Shaping a minibinder against a DUF402 protein

An arginine stands on a loop of our target, a DUF402 domain-containing protein, offering a binder its charge, its long side chain and its backbone. Beside it sits a phenylalanine, and nearby lie strands and proline-bearing loops.

The target sequence: MTAERARAARADPDRTSVQVEFRKYDGRLSARWTADRLGEDEHGVWLGTARGVAVEADAGGWTNRFAHVLLVPDGRWWTATFCAAPAPEVYCDVCTVPEWNADRTVLRTVDLDLDVVRSPGGEARLKDEDEFAEHRLTYGYPDDVVSRARRTAARLLEAARLDGHGTEPFVSAWRPWLDLVG

The starting minibinder, 67 residues long: MSIEELFAELYRRLEEAKRRADDSGSDSGDAIGYAFYRFFELFQAYMMSSDPDNDRKIRRRLEEMLQ

This is the structural model for those sequences.
């Protein structure tokens, strides 16, 4: 590992708060909550969310039940959520490129329906293709958004596997970040 | 046991069953795969809700899978 790589993987000792906001393409609020900025590495920014944090949503809010980390890549059409308890799970949302406000205290993205989920047994699965097909029509997704969402889902499906062909950060890079959530 | 403890115990048993099936070359891999899939569906339903009726349903199904 080079010195630049080592310095890039730094925990944020101040743990600044970040408001995270996921919306649907029509503006409906899917989820909004406050996370802690844990730090950043070569994969992106890592946000931690403790058990008990309230999540607001137009369909009805909930309380976060498991500590998790959210990976926010730079310039990518996805985010990934990782938890270890009660069992390891990876949940990737295909979304518009996440956007930070100027002081990086608010993160916003638009959920594009497609999800890639890795079950505790190591299998990765694509979810909600029927919902995506419906929303493509009802929300009027532009063709370039459709193409990007599908390509992103396909790449995530391959990358998230644990059958010996998975890649970081999906294999193990998330675990040290999750250990910081408390 | 709490719901979370039931999830953890079921996960532990499913991992052990998978390890044994892998070691023996057993045909039971499909059944174990379905059990992991069902585990995942319950886990997702639990994570995305605070509804006590939903929690009661999930507990019952976890208990059934453990028996």
């Amino acid at each position: 590992m080079t010195a630049e790589r080592a310095r890039a993987a730094r925990a944020d000792p101040d743990r600044t708060s970040v408001q995270v906001e996921f919306r649907k393409y029509d503006g409906r609020l899917s989820a909004r909550w406050t996370a802690d900025r844990l730090g950043e590495d070569e994969h992106g920014v890592w946000l931690g969310t403790a058990r008990g944090v309230a999540v607001e949503a137009d369909a009805g809010g909930w309380t976060n039940r498991f500590a998790h980390v959210l990976l926010v890549p730079d310039g990518r059409w996805w985010t990934a959520t990782f938890c270890a308890a009660p069992a390891p799970e990876v949940y990737c949302d295909v979304c518009t490129v996440p956007e930070w406000n100027a002081d990086r205290t608010v993160l916003r993205t638009v959920d594009l329906d497609l999800d890639v989920v890795r079950s505790p047994g190591g299998e990765a699965r694509l979810k909600d293709e029927d919902e995506f097909a419906e929303h493509r029509l009802t929300y009027g997704y532009p063709d370039d958004v459709v193409s990007r969402a599908r390509r992103t889902a396909a790449r995530l499906l391959e990358a998230a596997r644990l059958d010996g062909h998975g890649t970081e950060p999906f294999v193990s890079a998330w675990r040290p970040w999750l250990d910081l959530v408390g | 046991m709490s719901i979370e403890e039931l999830f953890a115990e079921l996960y532990r048993r499913l991992e052990e069953a998978k390890r044994r099936a892998d070691d023996s070359g057993s045909d039971s891999g499909d059944a174990i795969g379905y059990a992991f899939y069902r585990f995942f569906e319950l886990f997702q339903a639990y994570m995305m809700s605070s509804d006590p009726d939903n929690d009661r349903k999930i507990r019952r199904r976890l208990e059934e899978m453990l028996q």

Nothing here has been made or measured; every structure and outcome is computed.

That arginine is the target's R65. The binder meets the site mainly with its second helix, helped by the first helix, a loop and one residue of the third. Each step edits the best design so far, which we call the baseline.

We begin in the second helix with E41→D + M47→Q. E41 has no steady partner, and M47 rests against the target's F66. Does this pair make a better binder in the model? Yes, it does, and it becomes the baseline. D41 also lacks a steady partner, while Q47 keeps F66 and hydrogen-bonds to the backbone of the target's W62. That bond may be the gain, but neither edit is tried alone.

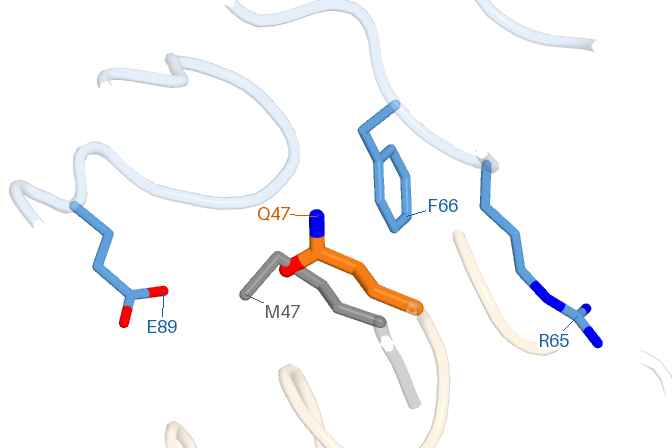
M47→Q near the target's R65, F66 and E89, with the old side chain gray, the new one orange and target residues blue. Each close-up shows one of several predicted models, with close polar atoms joined by dashes; only those that persist from model to model count as bonds in the text.

Y46→V changes a second-helix tyrosine that lies against the target's R65 and F66 and makes two hydrogen bonds to R65. Can this variant out-bind the baseline? No, it is predicted to fall short. Valine keeps the backbone bond and F66, but loses the other bond and the packing on R65, probably because it is too short and has no hydroxyl.

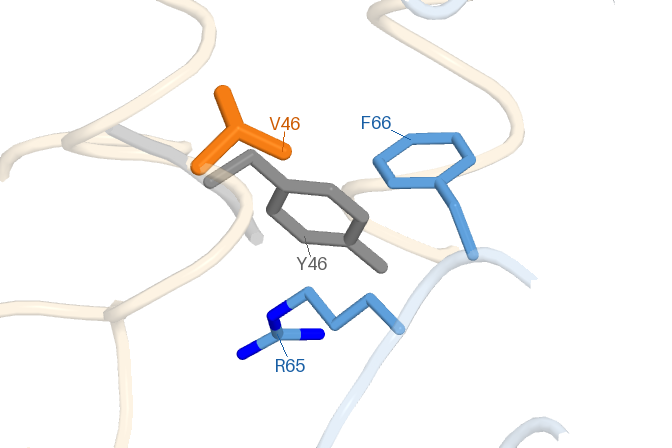
Y46→V beside the target's R65 and F66.

Now take E4→W + Q47→L. In the first helix, E4 forms a salt bridge with the target's R51 and touches its F66; Q47 contacts the target's W62 and F66. Should we expect a gain of binding? No, a large loss is predicted. The model cannot place this binder reliably. Both edits trade polar groups for hydrophobic ones, and either could be responsible.

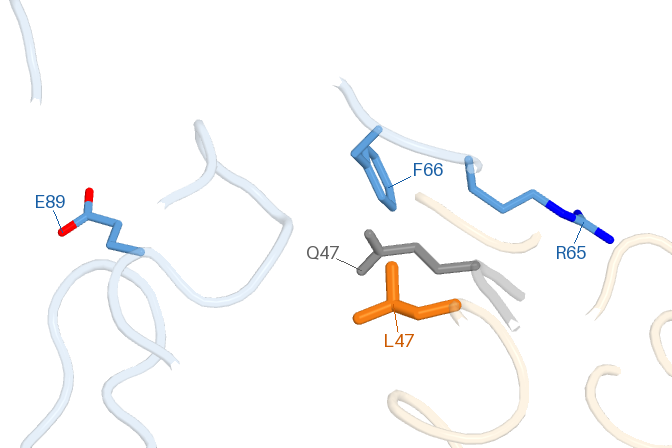
Q47→L with the target's R65, F66 and E89.

E4→N + M48→V alters the same glutamate and a second-helix methionine lying on the target's W62. Is this likely to hurt the interaction? Yes, the prediction says so. N4 keeps the target's F66 but loses the salt bridge, and V48 only grazes W62. Either loss may outweigh a new hydrogen bond from the binder's Q47 to the target's E89.

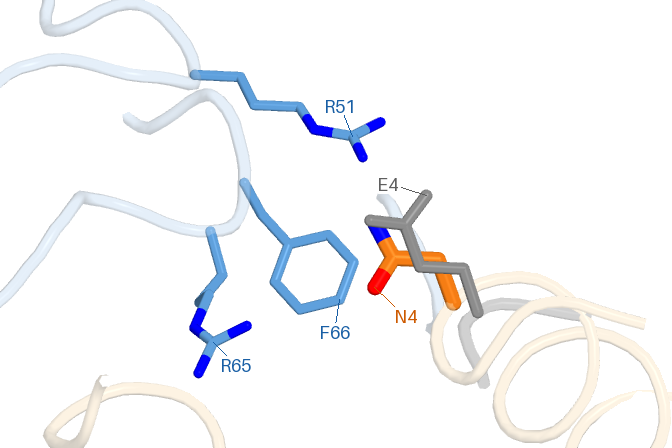
E4→N near the target's R51, R65 and F66.

F7→H replaces a first-helix phenylalanine that sits on the target's P86. Does the binder now bind more or less avidly? Much less avidly, the model suggests, and no dependable pose emerges. Aromatic faces stack well on proline, and the smaller, more polar histidine may be a poor substitute here.

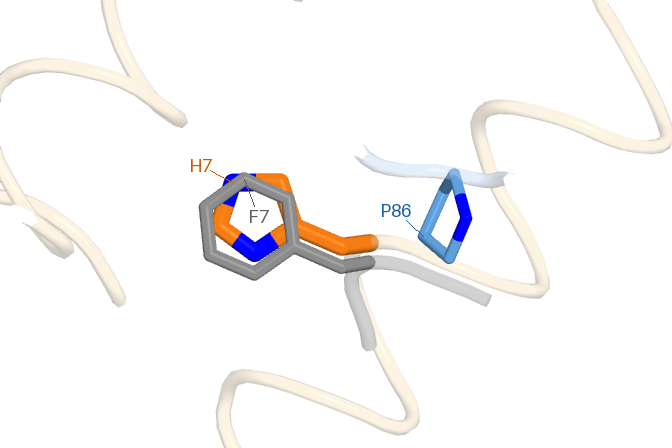
F7→H next to the target's P86.

F7→Y + D55→W changes that same ring and the third-helix aspartate paired with the target's R65. What is the predicted consequence for binding? Decline. It is steep, and the binder's placement is uncertain. Tryptophan cannot make the salt bridge, and tyrosine's hydroxyl may fit badly, but we cannot separate the two.

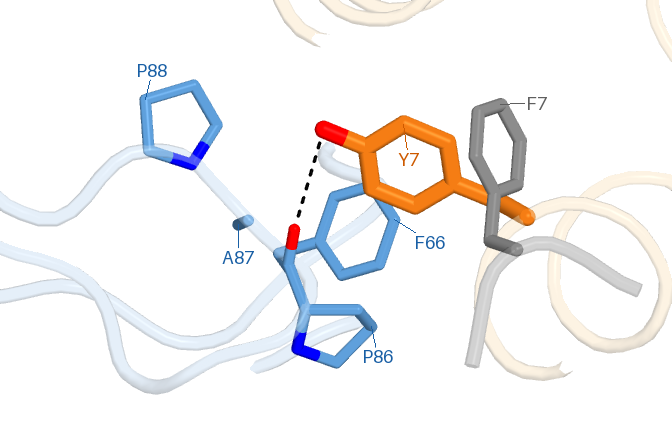
F7→Y among the target's F66, P86, A87 and P88.

Does E4→K, at the glutamate bridging to the target's R51, make a better binder? No, a far worse one by prediction, with no trustworthy pose. Lysine brings positive charge to an arginine's neighborhood, so attraction plausibly becomes repulsion.

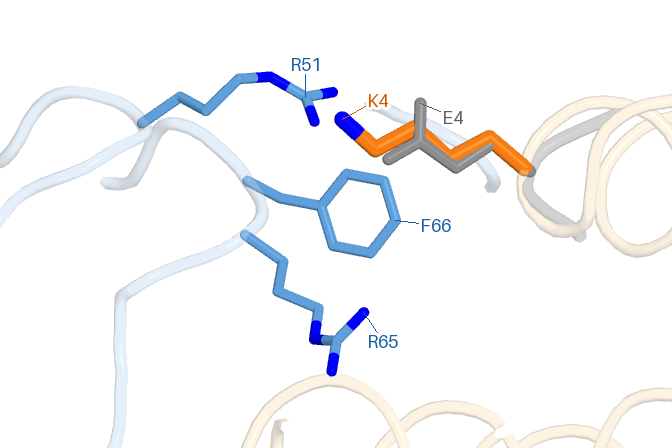
E4→K, laid onto the earlier design's pose, with the target's R51, R65 and F66.

Can E4→H, replacing that same partner of the target's R51 and F66, out-bind the baseline? No, it is computed to fall short, though less severely than lysine. Again the pose is unresolved. Histidine is mostly neutral, which suggests that losing the negative charge is costly even without reversing it.

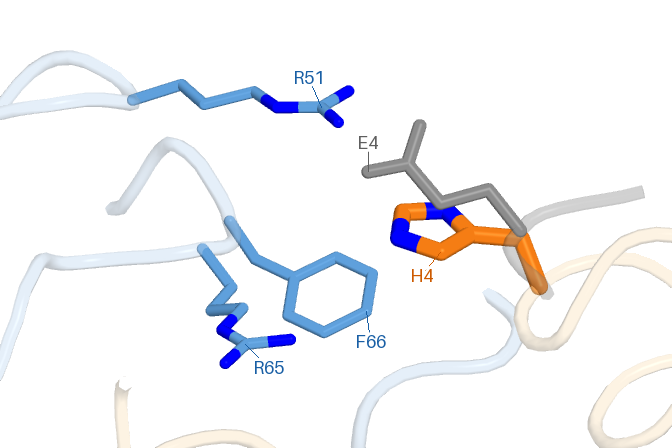
E4→H near the target's R51, R65 and F66.

Y37→F removes the hydroxyl from a second-helix ring lying against the target's R125. Should we count it as a gain? Yes, it gains predicted binding and becomes the baseline. F37 keeps R125, the binder's K18 forms a salt bridge with the target's E123, and the binder's S50 regains the target's W62. Perhaps the plainer ring lets the binder settle differently.

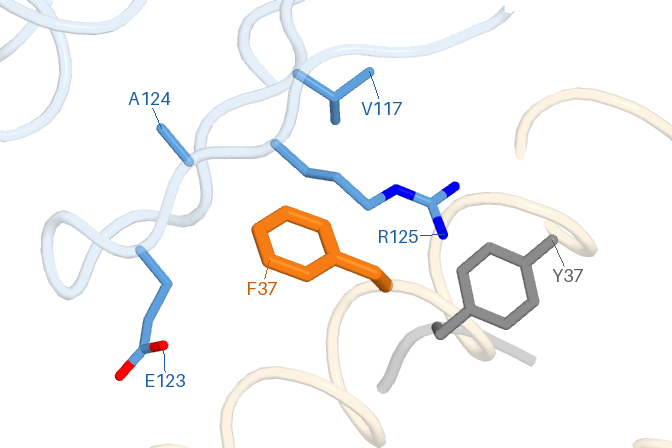
Y37→F with the target's V117, E123, A124 and R125.

Consider Y11→E + F37→R. Y11, in the first helix, covers the target's A87, P88 and P120, while F37 lies on its R125. Is this likely to hurt? Yes, badly, according to the model. E11 retains only P120, and R37 leaves R125 and just brushes the target's E129. Charged side chains probably replace these packing rings poorly, though the blame cannot be divided.

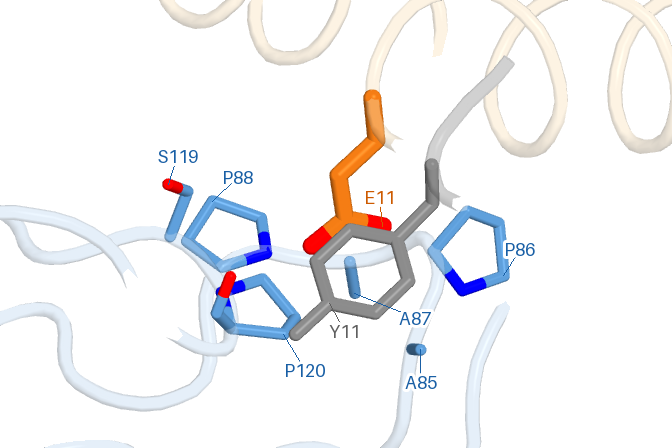
Y11→E with the target's A85, P86, A87, P88, S119 and P120.

After F36→L, at a second-helix ring touching the target's S119, is binding more or less avid? Apparently neither; predicted binding is about unchanged, and the baseline stays. Leucine makes no lasting contact, so that ring seems to contribute little in this design.

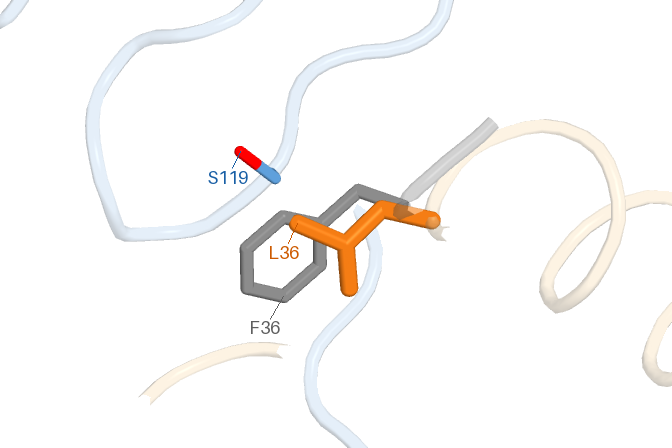
F36→L beside the target's S119.

E4→M + S49→Y replaces the glutamate, now touching the target's R51, F66 and P86, and a loop serine with a backbone hydrogen bond to the target's R65. A verdict on the modelled effect? Decline. The drop is large, and no pose is convincing. Losing the acid fits what we have seen, but a bulky tyrosine could also disturb the loop.

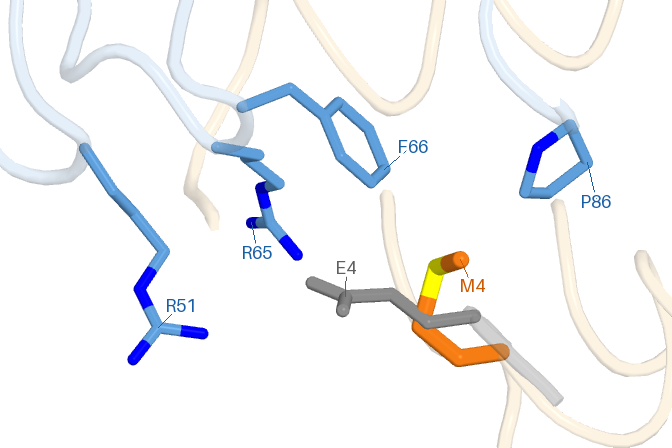
E4→M with the target's R51, R65, F66 and P86.

F7→W + Y46→R changes the ring on the target's P86 and the tyrosine on its R65 and F66. Is the result a better binder? No, the prediction is far worse and leaves the pose in doubt. Tryptophan may be too large, or the new arginine may repel R65.

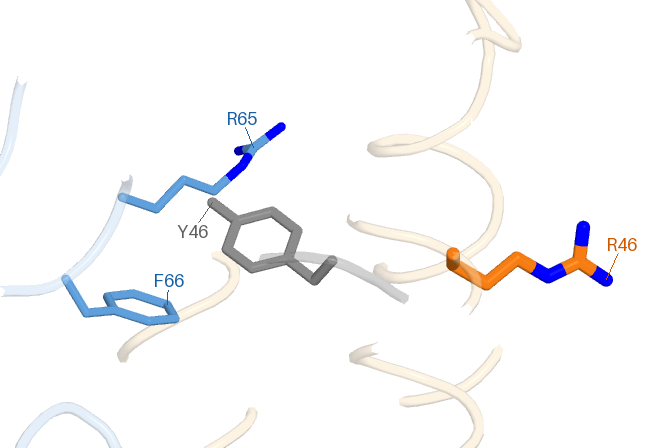
Y46→R, laid onto the earlier design's pose, with the target's R65 and F66.

Can M48→N, at the methionine on the target's W62, out-bind the baseline? Yes, by a wide predicted margin, and we carry it forward. N48 still lies against W62. Farther off, the binder's F36 gains the target's P120 and G121 and the binder's F37 gains the target's S119, while the K18 salt bridge and a hydrogen bond from the binder's Q44 disappear. The helix may sit differently, but these contacts do not explain so large a gain.

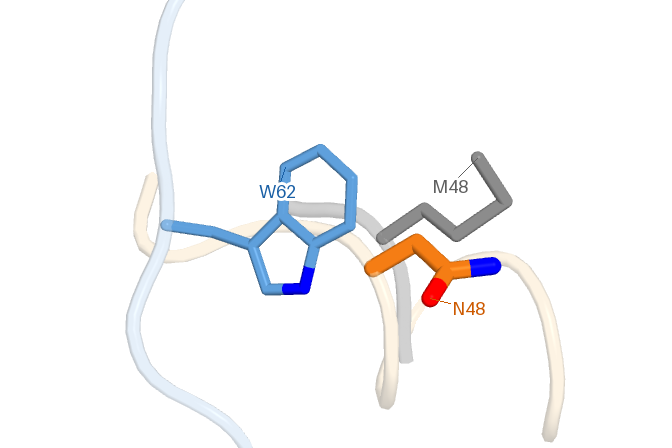
M48→N against the target's W62.

F40→M + S49→T changes a second-helix ring contacting the target's E89, Y91, V117, R118 and S119, and the serine bonded to its R65. Should this count as a gain? No, predicted binding is about neutral, so the baseline stands. Both new residues keep those contacts, probably because methionine fills similar space and the loop's bond uses backbone.

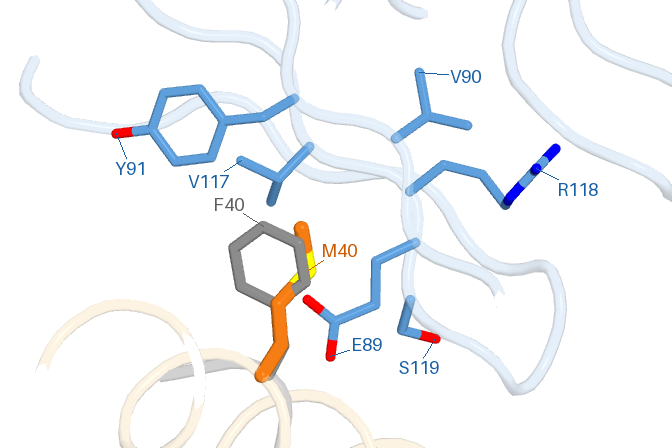
F40→M among the target's E89, V90, Y91, V117, R118 and S119.

The best design carries E41→D + M47→Q + Y37→F + M48→N, and is predicted to bind far better than the start, with a confidently modelled interface.

Its sequence: MSIEELFAELYRRLEEAKRRADDSGSDSGDAIGYAFFRFFDLFQAYQNSSDPDNDRKIRRRLEEMLQ

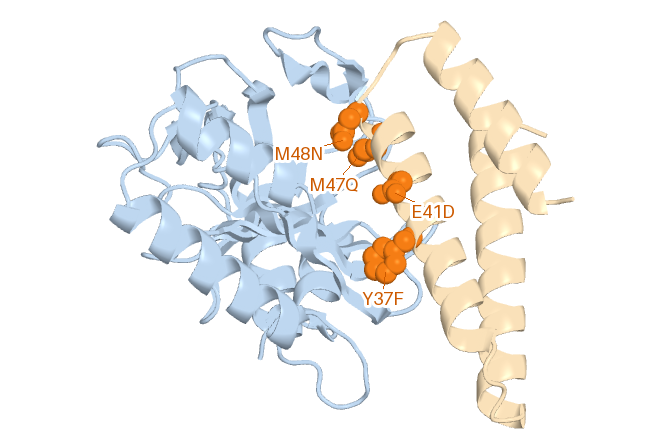
The final complex, target pale blue and binder pale orange, with side chains that differ from the start as orange spheres.

So what does this target want? The predictions favor an acid at binder position 4, facing the target's R51, and rings at binder positions 7 and 11 over the target's prolines. Around the target's R65 and F66, they favor the binder's Y46 and Q47, accompanied by F43 and D55, whose separate contributions are untested. They prefer phenylalanine at binder position 37, against the target's R125, and asparagine at 48, on its W62. The binder's D41 ends up bridging to the target's R125 and K127, though its own benefit is unknown.

The models tolerate leucine at binder position 36, and methionine at 40 together with threonine at 49. They argue against removing or reversing the charge at 4, putting histidine at 7 or shortening 46 to valine and, on the evidence of paired edits only, against swapping the packing rings for charged side chains.